# Designing a minibinder against a Biomphalaria ubiquitin-like protein

An arginine projects from a helix of the target, a ubiquitin-like domain-containing protein from Biomphalaria. Beside that helix runs a strand with which our 65-residue minibinder pairs. All structures and outcomes here come from computation, not from experiment.

Target sequence: MTQEKEVMDDYDSASNYHEVPGYVPVELILQHSQNGTYSIVRVEFPLTTKVSILKQDMEKRLKIPPERQEWFYKGVVMQPYDTMLHRRVKVDDKIVVKEITATGH

Starting binder: GLTLKEVEREIRRILEEFKGIPGPRVEIIRRRKEVELIIRYRDPEYNTRVIWTYFFPLPPSEQLQ

Predicted starting complex, target first:
Amino acid sequence: MTQEKEVMDDYDSASNYHEVPGYVPVELILQHSQNGTYSIVRVEFPLTTKVSILKQDMEKRLKIPPERQEWFYKGVVMQPYDTMLHRRVKVDDKIVVKEITATGH
Amino acid sequence: GLTLKEVEREIRRILEEFKGIPGPRVEIIRRRKEVELIIRYRDPEYNTRVIWTYFFPLPPSEQLQ
């Protein structure tokens, strides 16, 4: 005898969420324009960690020192004190990472 | 574009960077106009999923139809 079944949907207490709490997945786009090669890395960033720290964390993967990384969200440079939360970065939004080179671009 | 030989060399160089990561999943896909290298792993410090995708455009001589 089946006693009680869950009524249709018990997700109401956590509705609208399937992301990891406190993190946002983003796509970092690193362009290698000289030979047409580029890379995209999808990574989950903590929402409240400063971009300056995220650049340090990404140094090993990008092989670019933090001081030579420029991060752009929606075409606007991200400041060292910015966070994903402050800039309202959404799931799977793109952040373009440019390396500061001898040409200054 | 890079020749296939140059792409192979770059893939080996890139994969060397991931030697310290336990159990990465690596996939190499030859498309008609490009090669894709996909590396999936879990970052041990943040316990988060990371997916790297590298795109290598091929010159016309190495593209098929």

That arginine is the target's Arg61, which initially forms a salt bridge with binder Asp43 and lies against binder Trp52. In the binder's third strand, Ile51, Thr53 and Phe55 make backbone hydrogen bonds to target Arg42, Ile40 and Tyr38, respectively. Each mutant carries one binder substitution and is compared with the incumbent, the best design up to that point.

## p.Ile51Glu

Is p.Ile51Glu expected to keep, gain or lose binding? It is likely to keep it.

Glutamate preserves the third strand's backbone hydrogen bond to target Arg42, a bond that needs no particular side chain. Elsewhere, binder Arg25 gains salt bridges to target Asp9 and Asp12, and binder Arg40 meets target Tyr11, without evident benefit. The starting design remains the incumbent.

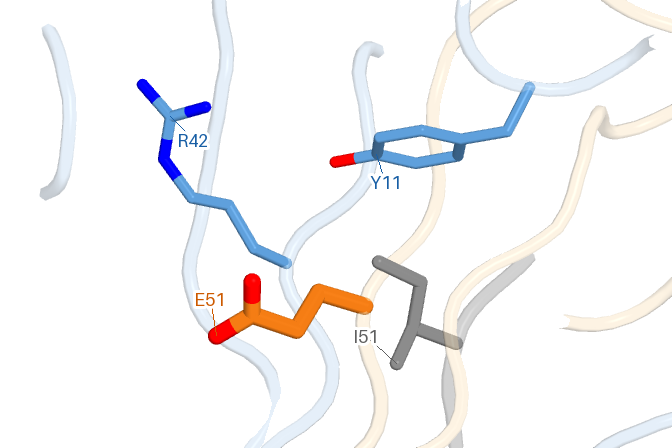
p.Ile51Glu with target Tyr11 and Arg42, showing the old side chain in gray, the new one in orange and target residues in blue. Each close-up shows one of several predicted models, with close polar atoms joined by dashes; only those that persist from model to model count as bonds in the text.

## p.Phe55Trp

Does p.Phe55Trp render the binder less effective? Yes, it is predicted to bind less well.

Besides pairing through its backbone, binder Phe55 rests against target Tyr38 and Ile40. With tryptophan, the complex cannot be modelled reliably. The larger double ring may not fit a surface that accommodates a phenyl group, and phenylalanine stays.

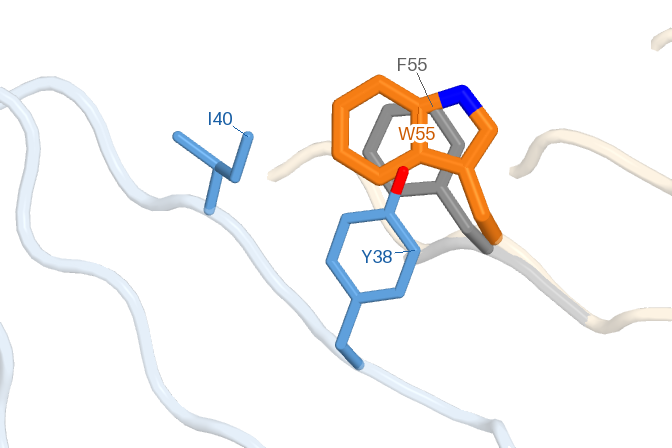
p.Phe55Trp laid onto the earlier design's pose, with target Tyr38 and Ile40.

## p.Glu17Arg

True or false: p.Glu17Arg would favor binding relative to the incumbent. False; predicted binding is about the same.

Glu17, in the binder's first helix, only grazes target Arg61 and Lys63, and arginine grazes Lys63 alone. Contact this faint may explain why reversing the charge matters so little. Binder Val50 also settles against target Val43, but the substitution is not adopted.

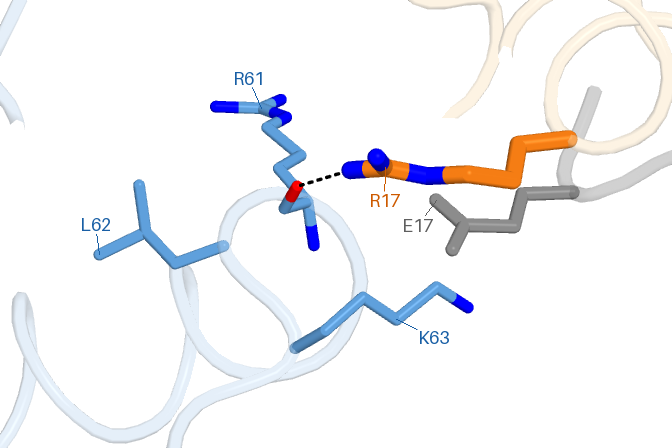
p.Glu17Arg with target Arg61, Leu62 and Lys63.

## p.Tyr41Lys

Is p.Tyr41Lys worth synthesizing for tighter binding? No, it is predicted to bind worse.

Tyr41, on the binder's second strand, lightly brushes target Arg61. The lysine mutant has no dependable docked structure. A positive charge near arginine could be unfavorable, or the lost ring may have supported the binder's fold. Tyrosine is retained.

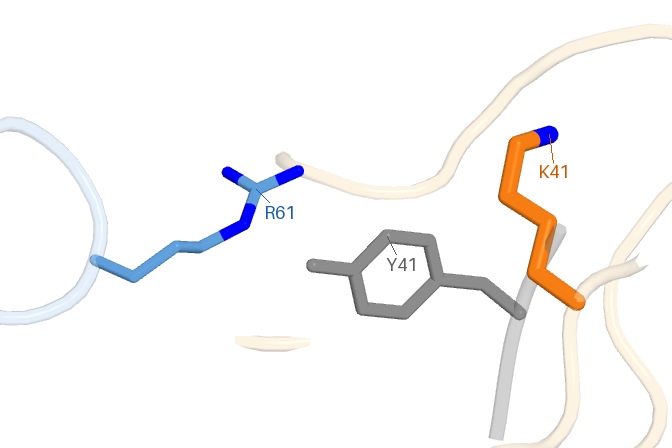
p.Tyr41Lys with target Arg61.

## p.Ile51Thr

True or false: the p.Ile51Thr mutant binds less tightly than the incumbent. False; computed binding is roughly equal.

The backbone hydrogen bond to target Arg42 survives again. Hydrophobic, acidic and small polar side chains all perform similarly, suggesting that this position contributes mainly through its backbone. Isoleucine stays.

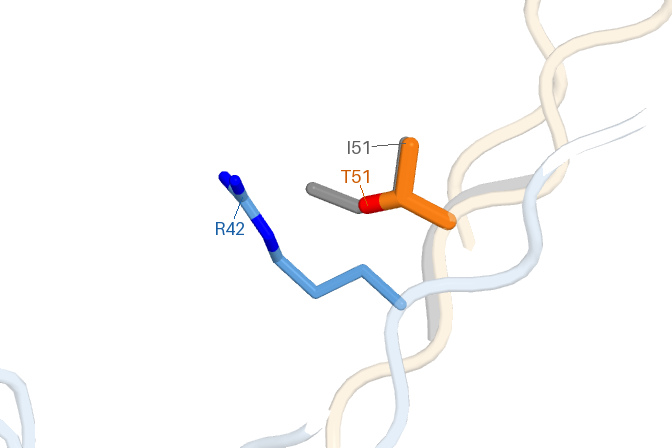
p.Ile51Thr with target Arg42.

## p.Gly20Asp

Should we expect p.Gly20Asp to keep, gain or lose binding? It is likely to gain binding.

Neither glycine nor aspartate makes a lasting target contact from this binder loop, so the contacts leave the gain unexplained. Aspartate might restrain the loop, as it is less flexible than glycine. This mutant becomes the incumbent.

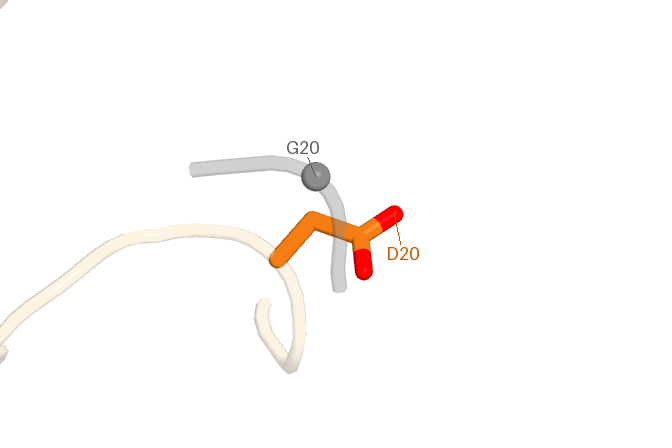
p.Gly20Asp, with no target residue close enough to be drawn.

## p.Thr53Ser

Does p.Thr53Ser make the binder less effective? Yes, weaker binding is predicted.

Serine keeps the third strand's backbone hydrogen bond to target Ile40, but binder Thr48 loses its contact with target Glu44. Threonine's branched side chain favors strand geometry, so removing its methyl group may loosen the paired segment. The substitution is dropped.

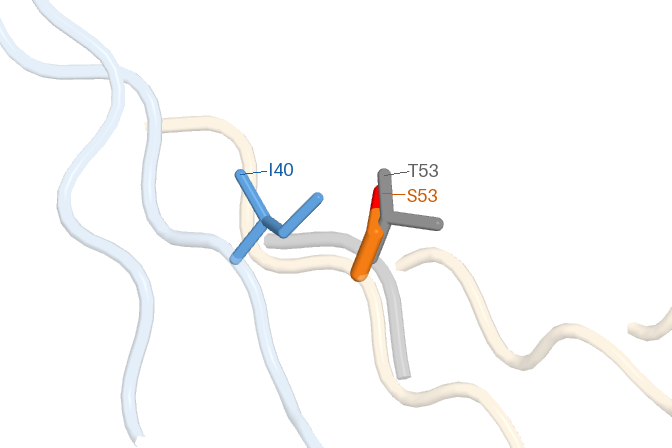
p.Thr53Ser with target Ile40.

## p.Tyr54Asn

True or false: p.Tyr54Asn would favor binding over the incumbent. False; it is predicted to disfavor binding strongly.

Binder Tyr54 lies against target Ser39, in the middle of the strand pairing. With asparagine, no trustworthy binding arrangement emerges. Asparagine offers less packing surface and generally suits strands poorly, and either could contribute. Tyrosine remains.

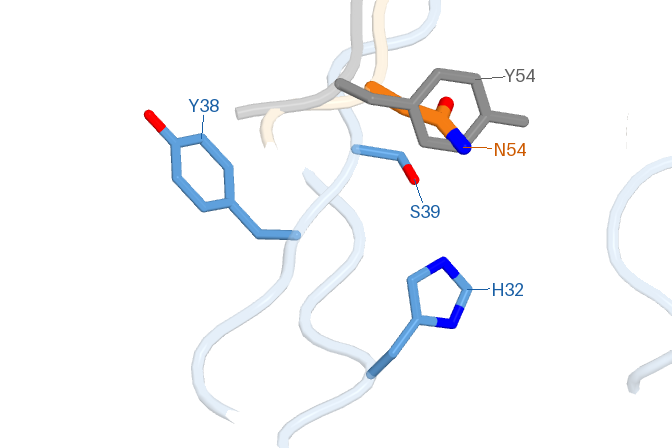
p.Tyr54Asn with target His32, Tyr38 and Ser39.

## p.Glu45Lys

If the goal is tighter binding, is p.Glu45Lys worth making? Yes, it is predicted to bind better.

Glu45, in the loop before the binder's third strand, has no stable target contact, whereas lysine forms a salt bridge with target Asp57. Swapping a like charge for an opposite one plausibly draws the binder toward the target's helix.

Binder Glu17 gains a hydrogen bond to target Arg61 involving the backbone, binder Phe18 packs against that arginine, and the recently introduced Asp20 pairs with target Lys60. Although binder Trp52 loses touch with target Ser39, this is the new incumbent, carrying Asp20 and Lys45.

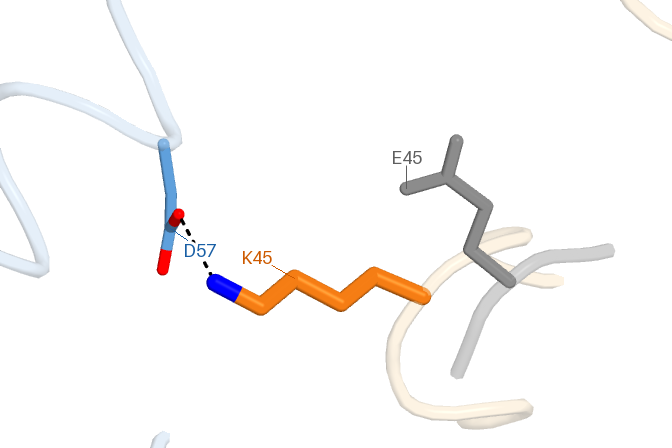
p.Glu45Lys with target Asp57.

## p.Val50Thr

True or false: the p.Val50Thr mutant binds less tightly than the incumbent. True, and the predicted loss is large.

From the binder's third strand, Val50 just reaches target Val41, Arg42 and Val43. Threonine holds none of these contacts. The two side chains are nearly the same shape, so the cost probably comes from placing a hydroxyl in nonpolar surroundings. Valine stays.

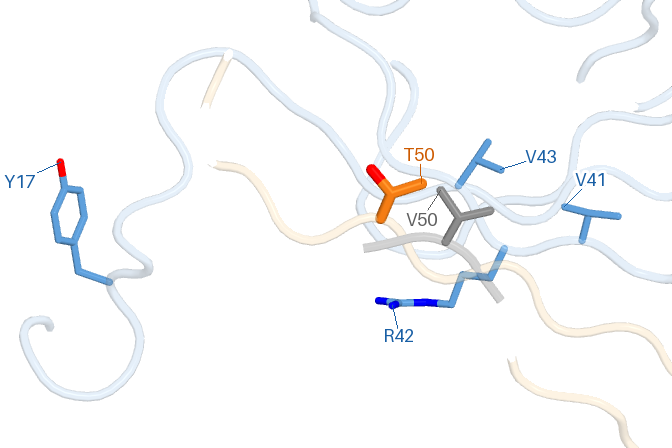
p.Val50Thr with target Tyr17, Val41, Arg42 and Val43.

## p.Thr48His

Is p.Thr48His expected to keep, gain or lose binding? It is likely to lose a great deal.

Binder Thr48, early in the third strand, sits against target Tyr23 and Glu44, while histidine keeps only Glu44. Binder Glu17 and Phe18 also let go of target Arg61, and binder Asp20 parts from target Lys60. The bulkier ring may shift the binder away from the target's helix. The incumbent stands.

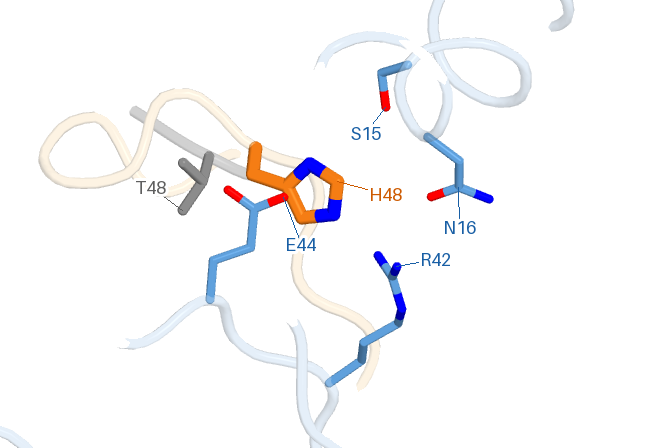
p.Thr48His, with the old binder laid onto the new pose, and target Ser15, Asn16, Arg42 and Glu44.

## p.Tyr46Thr

Does p.Tyr46Thr leave the binder less effective? Yes, its computed binding is weaker.

Binder Tyr46 extends from its loop to pack against target Tyr23, Pro46 and Asp57, and hydrogen-bonds to Asp57. Threonine, presumably too short, sustains none of this. Binder Ile51 gains packing with target Arg42, but binder Asp20 loses a salt bridge it makes with target Arg61 in the incumbent. Tyrosine is kept.

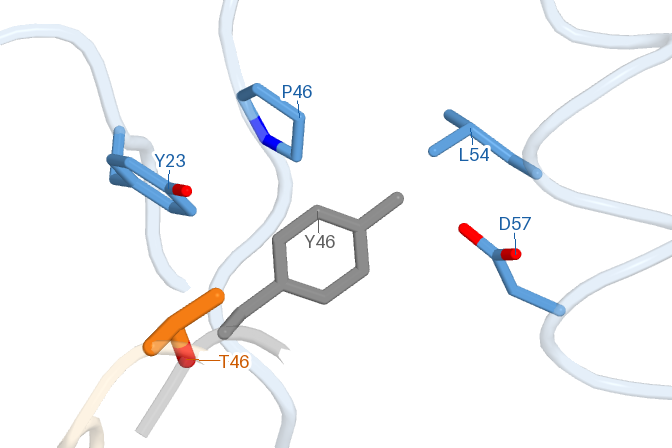
p.Tyr46Thr with target Tyr23, Pro46, Leu54 and Asp57.

## p.Thr48Tyr

True or false: relative to the incumbent, p.Tyr48 in place of threonine would favor binding. False; p.Thr48Tyr is predicted to disfavor it severely.

Where threonine nestles against target Tyr23 and Glu44, tyrosine yields no convincing complex. Together with the histidine result, this suggests that there is too little room for a ring. Threonine stays.

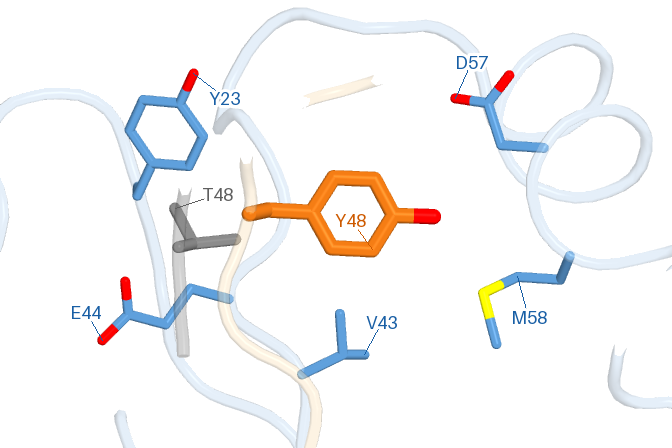
p.Thr48Tyr with target Tyr23, Val43, Glu44, Asp57 and Met58.

## p.Val50Trp

Would p.Val50Trp be worth synthesizing for tighter binding? No, it is expected to bind far worse.

Tryptophan replaces valine's light contacts with packing against target Val43, Phe45 and Met58. Reaching those hydrophobic residues looks attractive, but so large a ring may strain the strand pairing. Since polar threonine also fares badly, the position appears to need a side chain both small and nonpolar. Valine is retained.

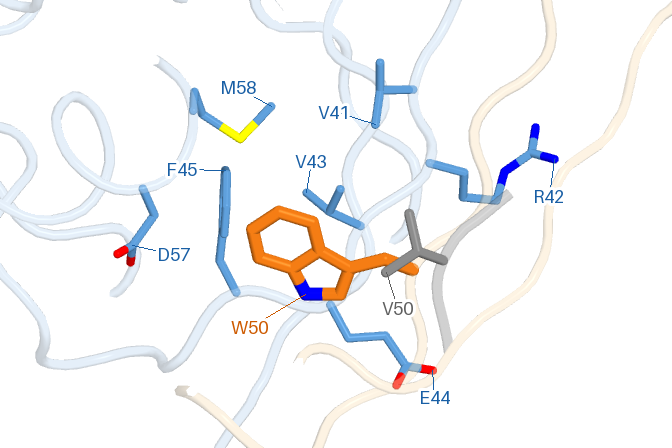
p.Val50Trp with target Val41, Arg42, Val43, Glu44, Phe45, Asp57 and Met58.

## p.Asp20Glu

True or false: the p.Asp20Glu mutant binds less tightly than the incumbent. True, according to the prediction.

Both acids form salt bridges from the binder's loop to target Lys60 and Arg61. With glutamate, binder Trp52 regains target Ser39, but binder Glu17 loses its hydrogen bond to Arg61. Charge alone cannot explain the difference; the shorter aspartate may hold the loop in a better shape, and it stays.

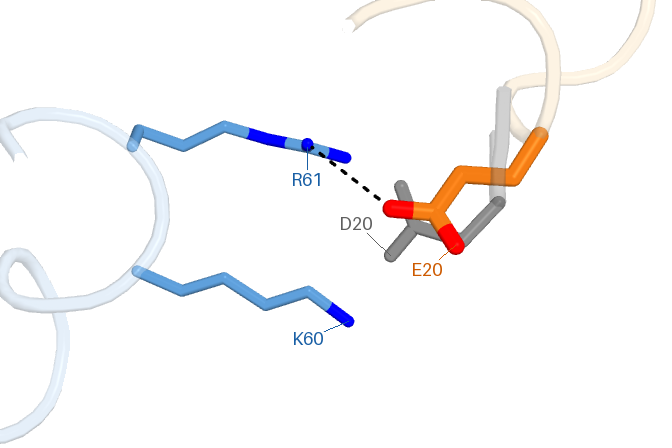
p.Asp20Glu with target Lys60 and Arg61.

## p.Trp52His

Should p.Trp52His keep, gain or lose binding? It is predicted to gain substantially.

From the binder's third strand, Trp52 packs against target Leu30, Val41, Met58, Arg61 and Leu62. Histidine retains only Val41 and Arg61, while binder Tyr41 now packs against Arg61 as well. The smaller ring may relieve crowding between the target's strand and helix, letting neighboring residues settle, though the contacts do not establish this. The mutant becomes the incumbent.

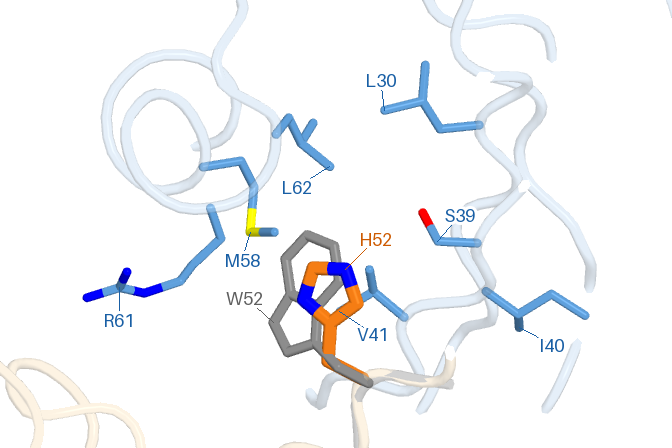
p.Trp52His with target Leu30, Ser39, Ile40, Val41, Met58, Arg61 and Leu62.

## p.Arg42Tyr

Does p.Arg42Tyr render the binder less effective? Yes, much less so in the prediction.

Neither side chain at this position in the binder's second strand stays in contact with the target, so the effect seems indirect. Binder Lys45 gains packing with target Asp57, and binder Tyr46 with target Phe45 and Leu54. However, binder Glu17, Phe18 and Asp20 lose their interactions with target Arg61, suggesting an unfavorable shift of the binder. Arginine remains.

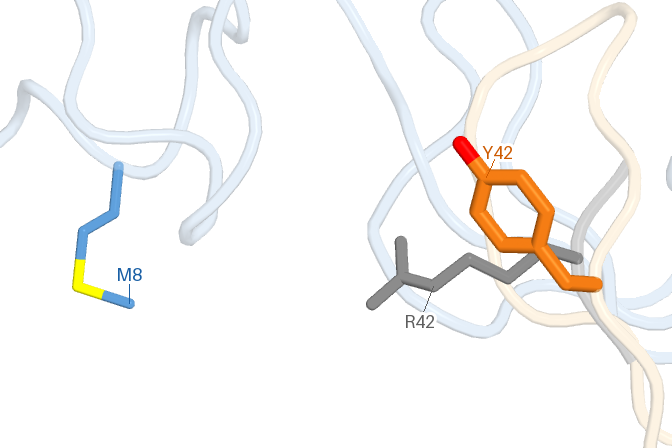
p.Arg42Tyr with target Met8.

## p.Thr53Ile

True or false: p.Thr53Ile would favor binding relative to the incumbent. False; a large loss is predicted.

The backbone hydrogen bond to target Ile40 persists, so the contacts do not account for the drop. Isoleucine keeps threonine's branching but is larger and lacks the hydroxyl, whereas serine keeps the hydroxyl without the branch. The position may need threonine's combination of size, shape and polarity, and it is left unchanged.

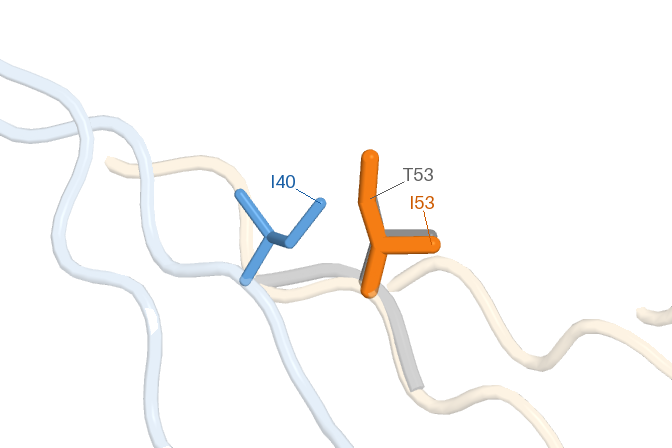
p.Thr53Ile with target Ile40.

## The resulting design

The overall best design combines p.Gly20Asp, p.Glu45Lys and p.Trp52His. It is predicted to bind far better than the starting design, and its interface is modelled with confidence.

Final binder: GLTLKEVEREIRRILEEFKDIPGPRVEIIRRRKEVELIIRYRDPKYNTRVIHTYFFPLPPSEQLQ

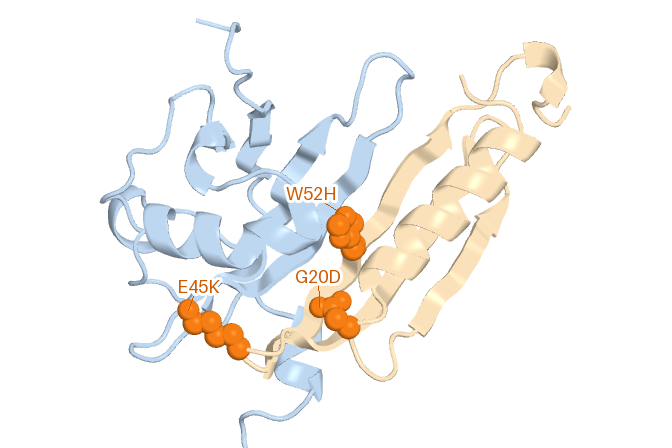
The whole final complex, with the target in pale blue, the binder in pale orange and side chains that differ from the start as orange spheres.

## What this target wants from a binder

The predictions favor a binder strand that pairs with target Tyr38, Ile40 and Arg42 and carries closely fitted side chains. On the binder, that means compact threonines at 48 and 53, a small nonpolar valine at 50, and histidine in preference to tryptophan at 52. Tyr54 supplies an aromatic surface against target His32 and Ser39, as Phe55 does against target Tyr38 and Ile40. Position 51 accepts varied chemistry.

Along the target's helix, the predictions favor complementary charges: binder Lys45 opposite Asp57, and the short acid Asp20 opposite Lys60 and Arg61. Binder Tyr46 adds packing and a hydrogen bond at Asp57, while binder Phe18, Ile21, Tyr41 and His52 gather around Arg61. Binder Arg42 is worth preserving even without a direct contact.

The changes to avoid are rings at binder position 48, tryptophan at 50 or 55, a hydroxyl at 50, serine or isoleucine at 53, and the tested nonaromatic replacements for tyrosines 41, 46 and 54. Against this target, predicted binding appears to depend more on how well a side chain fits than on how many residues it touches.